# A helical minibinder for a STAS/SEC14 domain protein

How do you cover a patch of aromatic rings and greasy side chains when charged groups line its edge? The oily part favours a close, dry fit, while the charges need water or a partner. This site, on a STAS/SEC14 domain-containing protein from unclassified Sphingobacteriales, poses that problem. Every structure and outcome here is a computer prediction, and no binding was measured.

The target sequence: MNVIIHHEKFKLSVLEDSHLQLSVSGDLHQLEVESIFIGLEQGLEQLRRADGKKVLLADVTKLADVHASGRRVVFLRLYNLGFDRIACFGRTSYIKYLIQFIIIGLRMSDRIRYFESEAAAREWLNS

The starting binder, 87 residues long: MKEEKKKRLKEEMEYAYKAADAIIDGSGLSDKEKKKLKRAIKKELYSYYKDAKDGDDDDGKSLKEIIFIVIEAVIFIIKEKKKKEKQ

Structure prediction before any mutation:
């Protein structure tokens, strides 16, 4: 697994034949979210799946909030990266619904799902 | 204390839905798209209410932010629809 970002609030890695792996914590604003998206672009360039698909596993267990300025970046940038599947996992909390409503707004319910366990997220991501 | 929290959460869910409903109704979306979006929003707001009324992590700030996030999502859908119709 190749580390692309190692930051106090987020870590991004590439498992070259499988997926991008993201973990995030704390409060994210515009600059943090923009840094994550720069890393995601770099990670997609390194991804070498046999089927060519773009796949992300996101651990949001420690995420406290994505502020409005950060949410704006997600709305503007995420769809165009062309992910085929994004599996998020975390707690049953405010963050679950923040992410669910972002998914609705992006109209990506067929490609992004939120799970309450890592095992369920990985199962769906590989199905 | 629990009954007061439950009442507040239900009122906020209903307010969020009413706000979203009004914005969707005033949009240029087709009747089919309006119904689909309203159903999706209502389903997730109800799920939020069910989880939040029994959870420990919910506070007044988190509940207020749900309203804003719902409105942001609806507005984004409407803007992207209009943008694609001009292309």
């Amino acid at each position: 697994m190749n580390v692309i970002i190692h930051h106090e609030k987020f870590k991004l890695s590439v498992l070259e034949d499988s997926h991008l792996q993201l973990s995030v914590s704390g409060d994210l604003h515009q600059l943090e979210v923009e840094s994550i998206f720069i890393g995601l672009e770099q990670g997609l360039e390194q991804l070498r799946r046999a089927d060519g698909k773009k796949v992300l596993l996101a651990d949001v267990t420690k995420l406290a909030d994505v502020h409005a300025s950060g949410r704006r970046v997600v709305f503007l940038r995420l769809y165009n990266l062309g992910f085929d599947r994004i599996a998020c996992f975390g707690r049953t909390s405010y963050i679950k619904y923040l992410i669910q409503f972002i998914i609705i707004g992006l109209r990506m319910s067929d490609r992004i799902r939120y799970f309450e366990s890592e095992a369920a997220a990985r199962e769906w991501l590989n199905s | 204390m629990k009954e007061e929290k439950k009442k507040r959460l239900k009122e906020e869910m209903e307010y969020a839905y009413k706000a979203a409903d009004a914005i969707i109704d005033g949009s240029g979306l087709s009747d089919k798209e309006k119904k689909k979006l309203k159903r999706a929003i209502k389903k997730e707001l109800y799920s939020y209410y069910k989880d939040a009324k029994d959870g420990d992590d919910d506070d007044g700030k988190s509940l207020k932010e749900i309203i804003f996030i719902v409105i942001e999502a609806v507005i984004f859908i409407i803007k992207e629809k209009k943008k694609k119709e001009k292309q």

The binder lays its second and third helices against a largely helical surface that includes the target's Tyr94, Tyr97, Phe101 and Ile104. Each step mutates the working design, meaning the best one so far, and is compared with it.

## The binder's second helix

The binder's Leu45 rests against the target's Phe101. What's the verdict on Leu45→Phe? Strongly unfavourable, with much weaker predicted binding. The model no longer places the binder with confidence. Perhaps a rigid ring cannot fit where leucine did, and leucine stays.

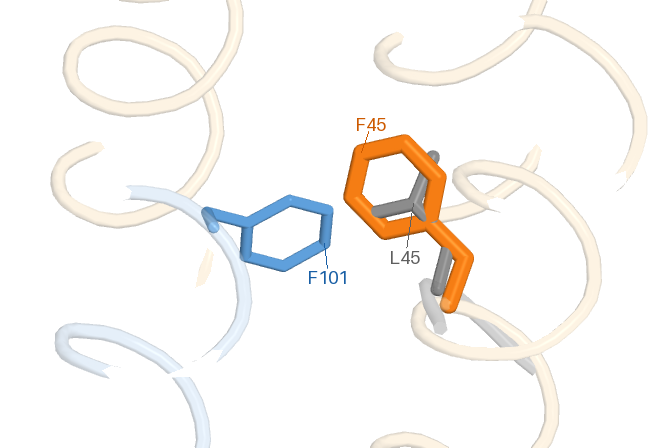
Leu45→Phe beside the target's Phe101, with the old side chain gray, the new one orange and target residues blue. In every panel, a dashed line is a polar contact in that particular model; the description keeps to bonds found in a majority of the models.

The binder's Ala40 only grazes the target's Ile104. If Ala40→Asp were built, would it beat the working design? Most likely, yes, the model says. Aspartate also just grazes Ile104, but elsewhere the binder's Asp51 is no longer close to the target's Glu116. Easing that repulsion may help, though the link is indirect. Asp40 is carried forward.

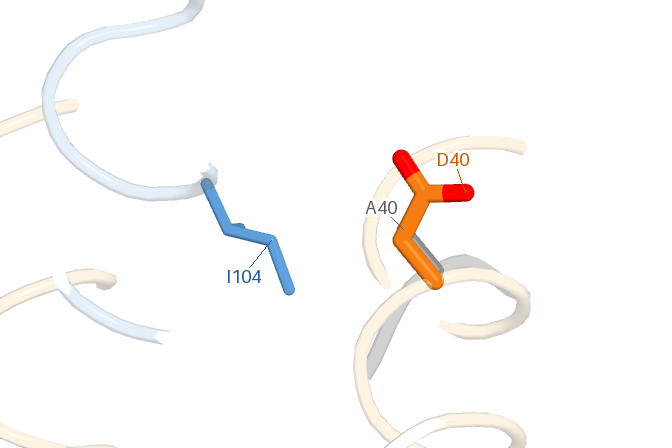
Ala40→Asp near the target's Ile104.

The binder's Glu44 lies against the target's Gln100, Phe101 and Ile104. Gain, loss or no change from Glu44→Ala? A predicted loss. Alanine reaches only Phe101, and the binder's Asp51 is back near the target's Glu116. Either change could be costly in this setting, and Glu44 stays.

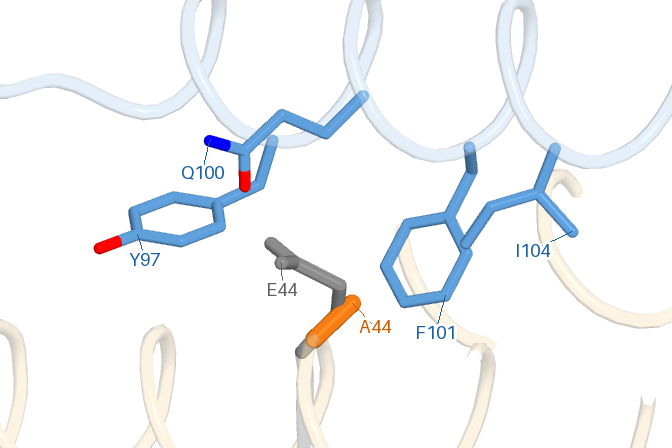
Glu44→Ala with the target's Tyr97, Gln100, Phe101 and Ile104.

The binder's Ser47 touches the target's Tyr97 and hydrogen-bonds to it, through the backbone as well as the side chain. What does Ser47→Gly do to the complex? It strengthens it, in the prediction. Only the backbone hydrogen bond remains. Glycine usually costs a helix some stability, but here it may let the tyrosine settle closer. Gly47 joins the working design.

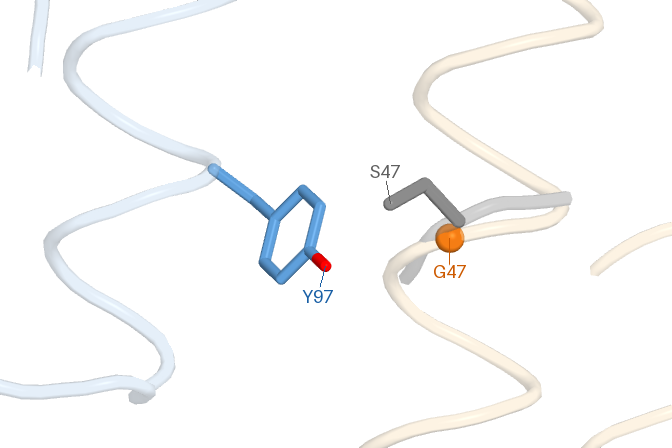
Ser47→Gly beside the target's Tyr97.

## Around the target's Tyr94 and Phe101

The binder's Tyr46 has no lasting contact with the target, while its Glu65, on the third helix, leans on the target's Tyr94. Say we engineer Tyr46→Lys + Glu65→Asp: does binding move? No real change is predicted. Lys46 makes no lasting contact either, and the shorter acid still reaches Tyr94. Neither mutation is kept.

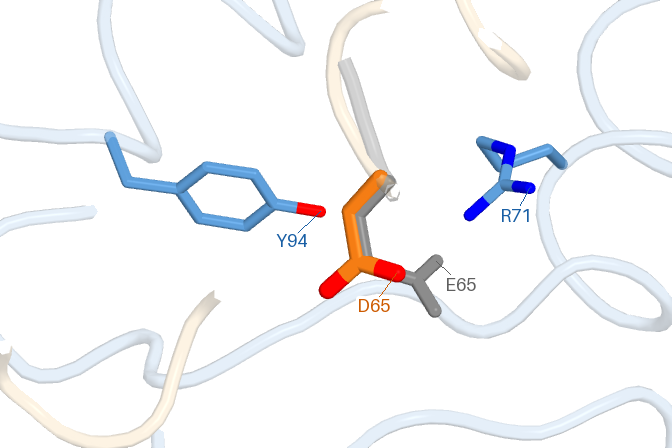
Glu65→Asp with the target's Arg71 and Tyr94.

In the working design, the binder's Ser62 makes no steady contact, and its Val70 touches the target's Phe101. Is Ser62→Lys + Val70→Ala a favourable change? Yes, predicted binding improves. Lys62 lies against the target's Tyr94, while the binder's Lys61 lets go of that ring and of the target's Asp65. Ala70 still touches Phe101, now joined by the binder's Ile41, and the binder's Glu65 forms a salt bridge with the target's Arg71.

Lysine's long carbon chain suits an aromatic face, and a smaller residue at 70 may let the helices close around Phe101. We cannot divide the credit, and both mutations go forward.

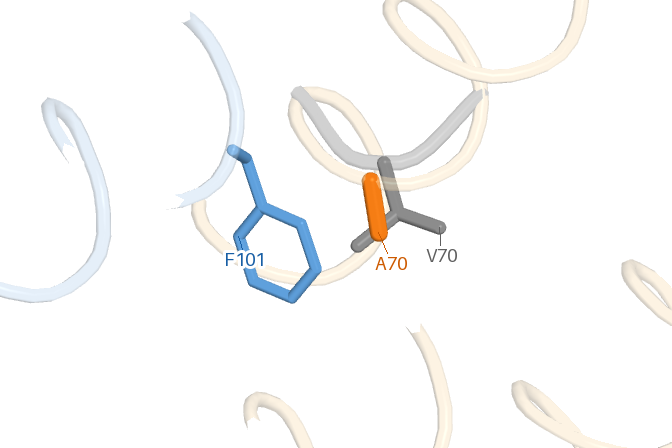
Val70→Ala beside the target's Phe101.

## The rim of the interface

The binder's Lys36, on the second helix, just brushes the target's Ser109. What's the verdict on Lys36→Ser? Neutral, with predicted binding unchanged. Serine loses that faint contact, which apparently contributed little. Lys36 remains.

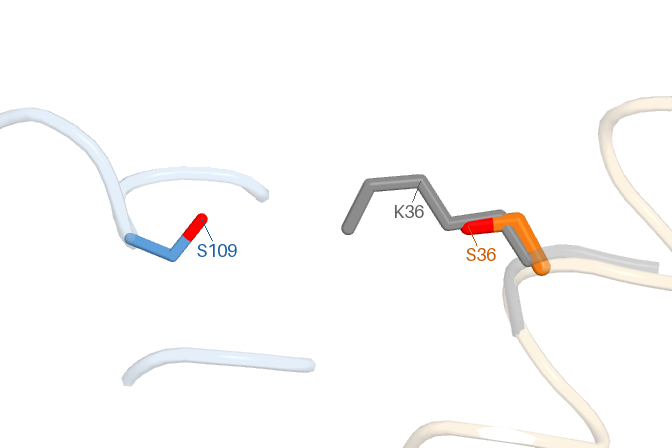
Lys36→Ser near the target's Ser109.

The binder's Leu37 skims the target's Ile104, and its Glu72 forms a salt bridge with the target's Arg71. Would a Leu37→Val + Glu72→Asp variant beat the working design? Probably not: it is predicted to fall far short. Val37 loses touch with the target, but Asp72 keeps the bridge, so the contacts hardly explain a drop this large. Both new residues are poorer helix formers, which might matter. Neither can be singled out, and both are dropped.

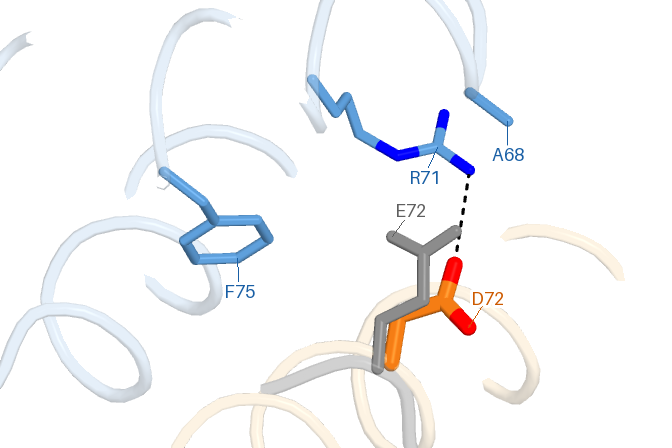
Glu72→Asp with the target's Ala68, Arg71 and Phe75.

The binder's Lys79, late in the third helix, has no regular partner on the target. Gain, loss or no change from Lys79→Glu? No change, by the computation. Glutamate finds no partner either, so the charge here seems to matter little. We keep Lys79.

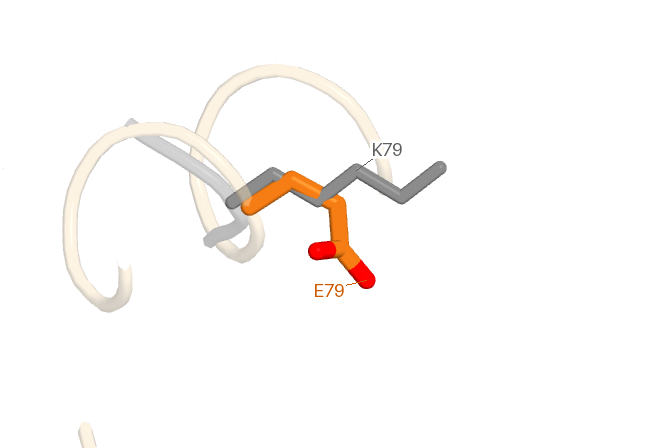
Lys79→Glu, with no target residue close enough to be drawn.

## Along the target's aromatic face

The binder's Glu44 now touches the target's Gln100 and Phe101, but no longer Ile104. What does Glu44→Ala do to the complex in this setting? Nothing notable is predicted, and Glu44 stays. Alanine again touches only Phe101, and the binder's Ile77 loses the target's Arg107. However, the binder's Tyr48 and Asp51 reach the target's Ser93, and Asp51 pairs with the target's Lys96. These gains may offset the losses. The same mutation can fare differently once its surroundings change.

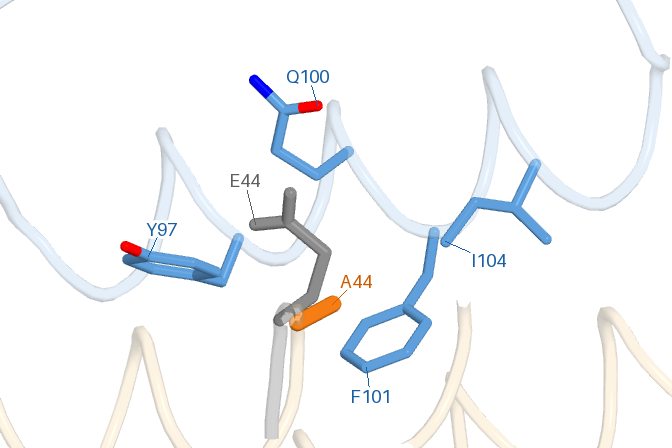
Glu44→Ala in the updated design, with the target's Tyr97, Gln100, Phe101 and Ile104.

The binder's Lys62 lies on the target's Tyr94. Say we make Lys62→Arg, keeping the charge: gain, loss or no real change? A large predicted loss, so lysine stays. Arginine still touches Tyr94, and contacts even appear elsewhere, including the binder's Phe76 with the target's Tyr79. The contacts do not account for the loss, but they show that a longer list of them need not mean a better design.

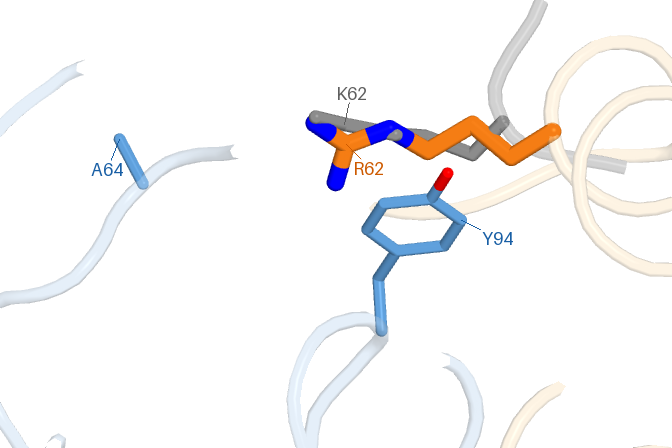
Lys62→Arg with the target's Ala64 and Tyr94.

Return to the binder's Glu44, against the target's Gln100 and Phe101. Is Glu44→Lys favourable? No, binding is predicted to weaken, and the mutation is dropped. Lysine touches the same residues. Since alanine was tolerated in this same design, the trouble may be the added positive charge, on a target helix already flanked by Lys96 and Arg107.

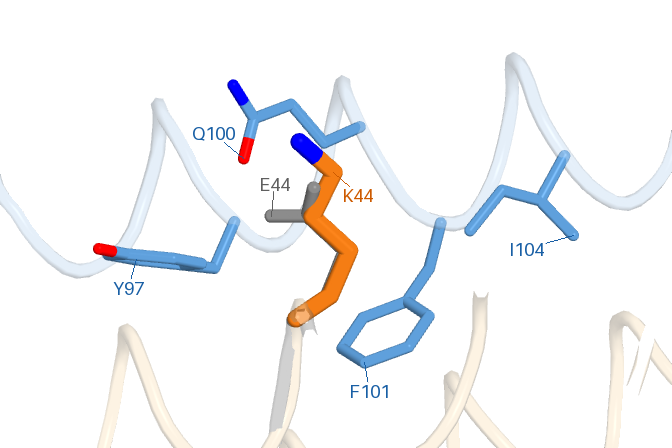
Glu44→Lys with the target's Tyr97, Gln100, Phe101 and Ile104.

The binder's Ile66 nestles among the target's Tyr94, Tyr97 and Phe101. What's the verdict on Ile66→Arg? Very unfavourable: predicted binding is far weaker, and no reliable bound arrangement emerges. Arginine would probably bury a bulky charged group among these rings, with no acid to balance it. Ile66 stays.

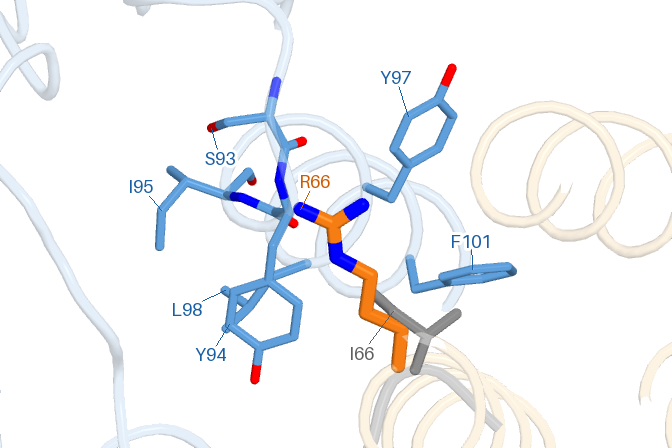
Ile66→Arg, overlaid on the working design's pose, with the target's Ser93, Tyr94, Ile95, Tyr97, Leu98 and Phe101.

The binder's Asp51 touches and hydrogen-bonds to the target's Tyr97, while its Glu65 pairs with the target's Arg71 and leans on Tyr94. Would Asp51→Lys + Glu65→Ala beat the working design? Probably not, as the model puts it far behind. Lys51 touches the target's Thr92 and Tyr97 without the hydrogen bond, and Ala65 keeps Tyr94 without the salt bridge. Either missing interaction could matter, as could a new positive charge near the target's Lys96. The pair is discarded.

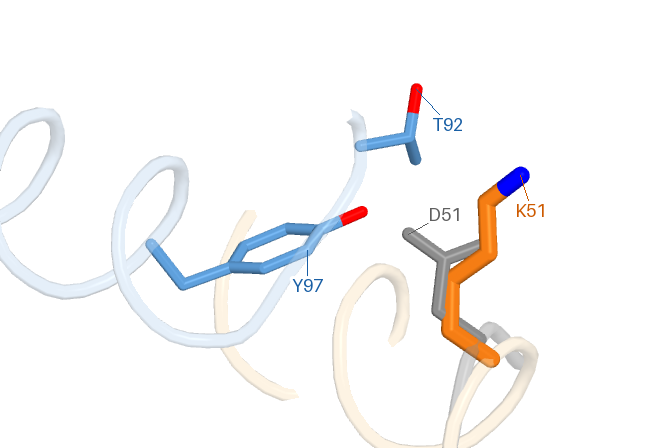
Asp51→Lys with the target's Thr92 and Tyr97.

Now take the binder's Glu65 alone, with its bridge to the target's Arg71 and its contact with Tyr94. Gain, loss or no change from Glu65→Thr? No change is predicted, and Glu65 remains. Threonine keeps Tyr94 and gives up the bridge, while the binder's Ile66 gains the target's Leu98 and its Ile69 loses Phe101. The bridge therefore looks dispensable. That casts suspicion on Lys51 in the previous step, although threonine is not alanine.

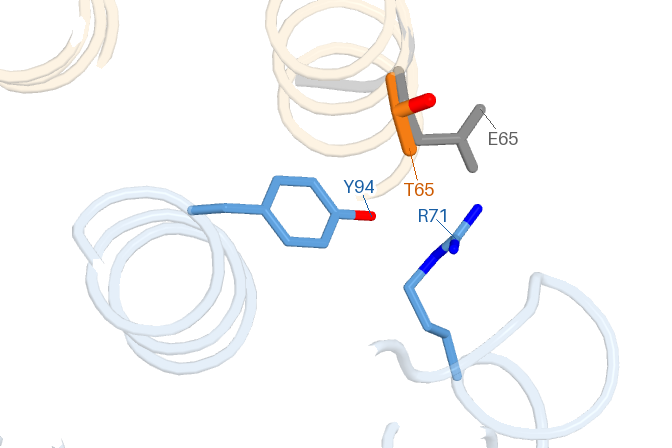
Glu65→Thr with the target's Arg71 and Tyr94.

The binder's Ala73 lightly touches the target's Phe75, Phe101 and Gly105. What does Ala73→Val do to the complex? Nothing notable, according to the model. Valine presses against Phe75, Phe101 and Ile104, but the target's Arg107 loses its salt bridge with the binder's Glu33 and its contact with Ile77. The gain and the loss may cancel, and Ala73 stays.

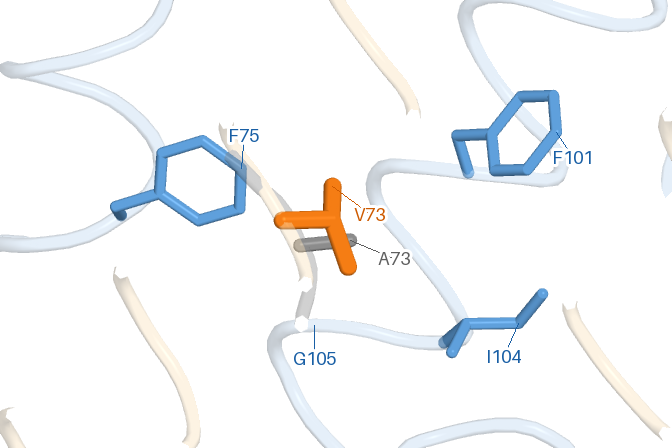
Ala73→Val with the target's Phe75, Phe101, Ile104 and Gly105.

## What this target asks of a binder

The best design carries Ala40→Asp + Ser47→Gly + Ser62→Lys + Val70→Ala. It is predicted to bind far better than the starting design, with a confidently modelled interface.

Its sequence: MKEEKKKRLKEEMEYAYKAADAIIDGSGLSDKEKKKLKRDIKKELYGYYKDAKDGDDDDGKKLKEIIFIAIEAVIFIIKEKKKKEKQ

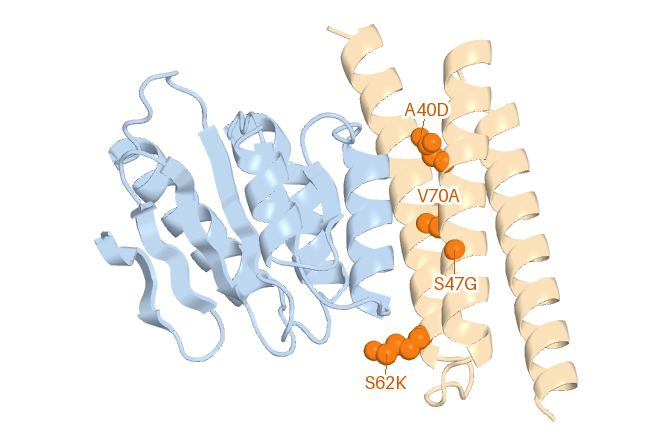
The whole final complex, with the target pale blue, the binder pale orange and side chains that differ from the start as orange spheres.

The predictions favour a snug, nonpolar centre. The binder's Ile41, Leu45, Ile66, Ile69 and Ala70 gather around the target's Phe101, while its Phe76 and Ile77 cover the target's Phe75, Ile104 and Gly105. Of these, only positions 45, 66 and 70 were varied.

Beside the target's Tyr97, the favoured arrangement is glycine at binder position 47, with Tyr48 packing and Asp51 hydrogen-bonding. Aspartate is preferred to alanine at 40, and glutamate is the safest choice at 44. Lysine at 62, on the target's Tyr94, is favoured together with alanine at 70. Binder positions 36, 46, 65, 73 and 79 appear more forgiving.

The predictions argue against phenylalanine at 45, arginine at 62 or 66, and lysine at 44 and possibly 51. They also disfavour shortening Leu37 and Glu72 together, so even conservative swaps need checking on this surface.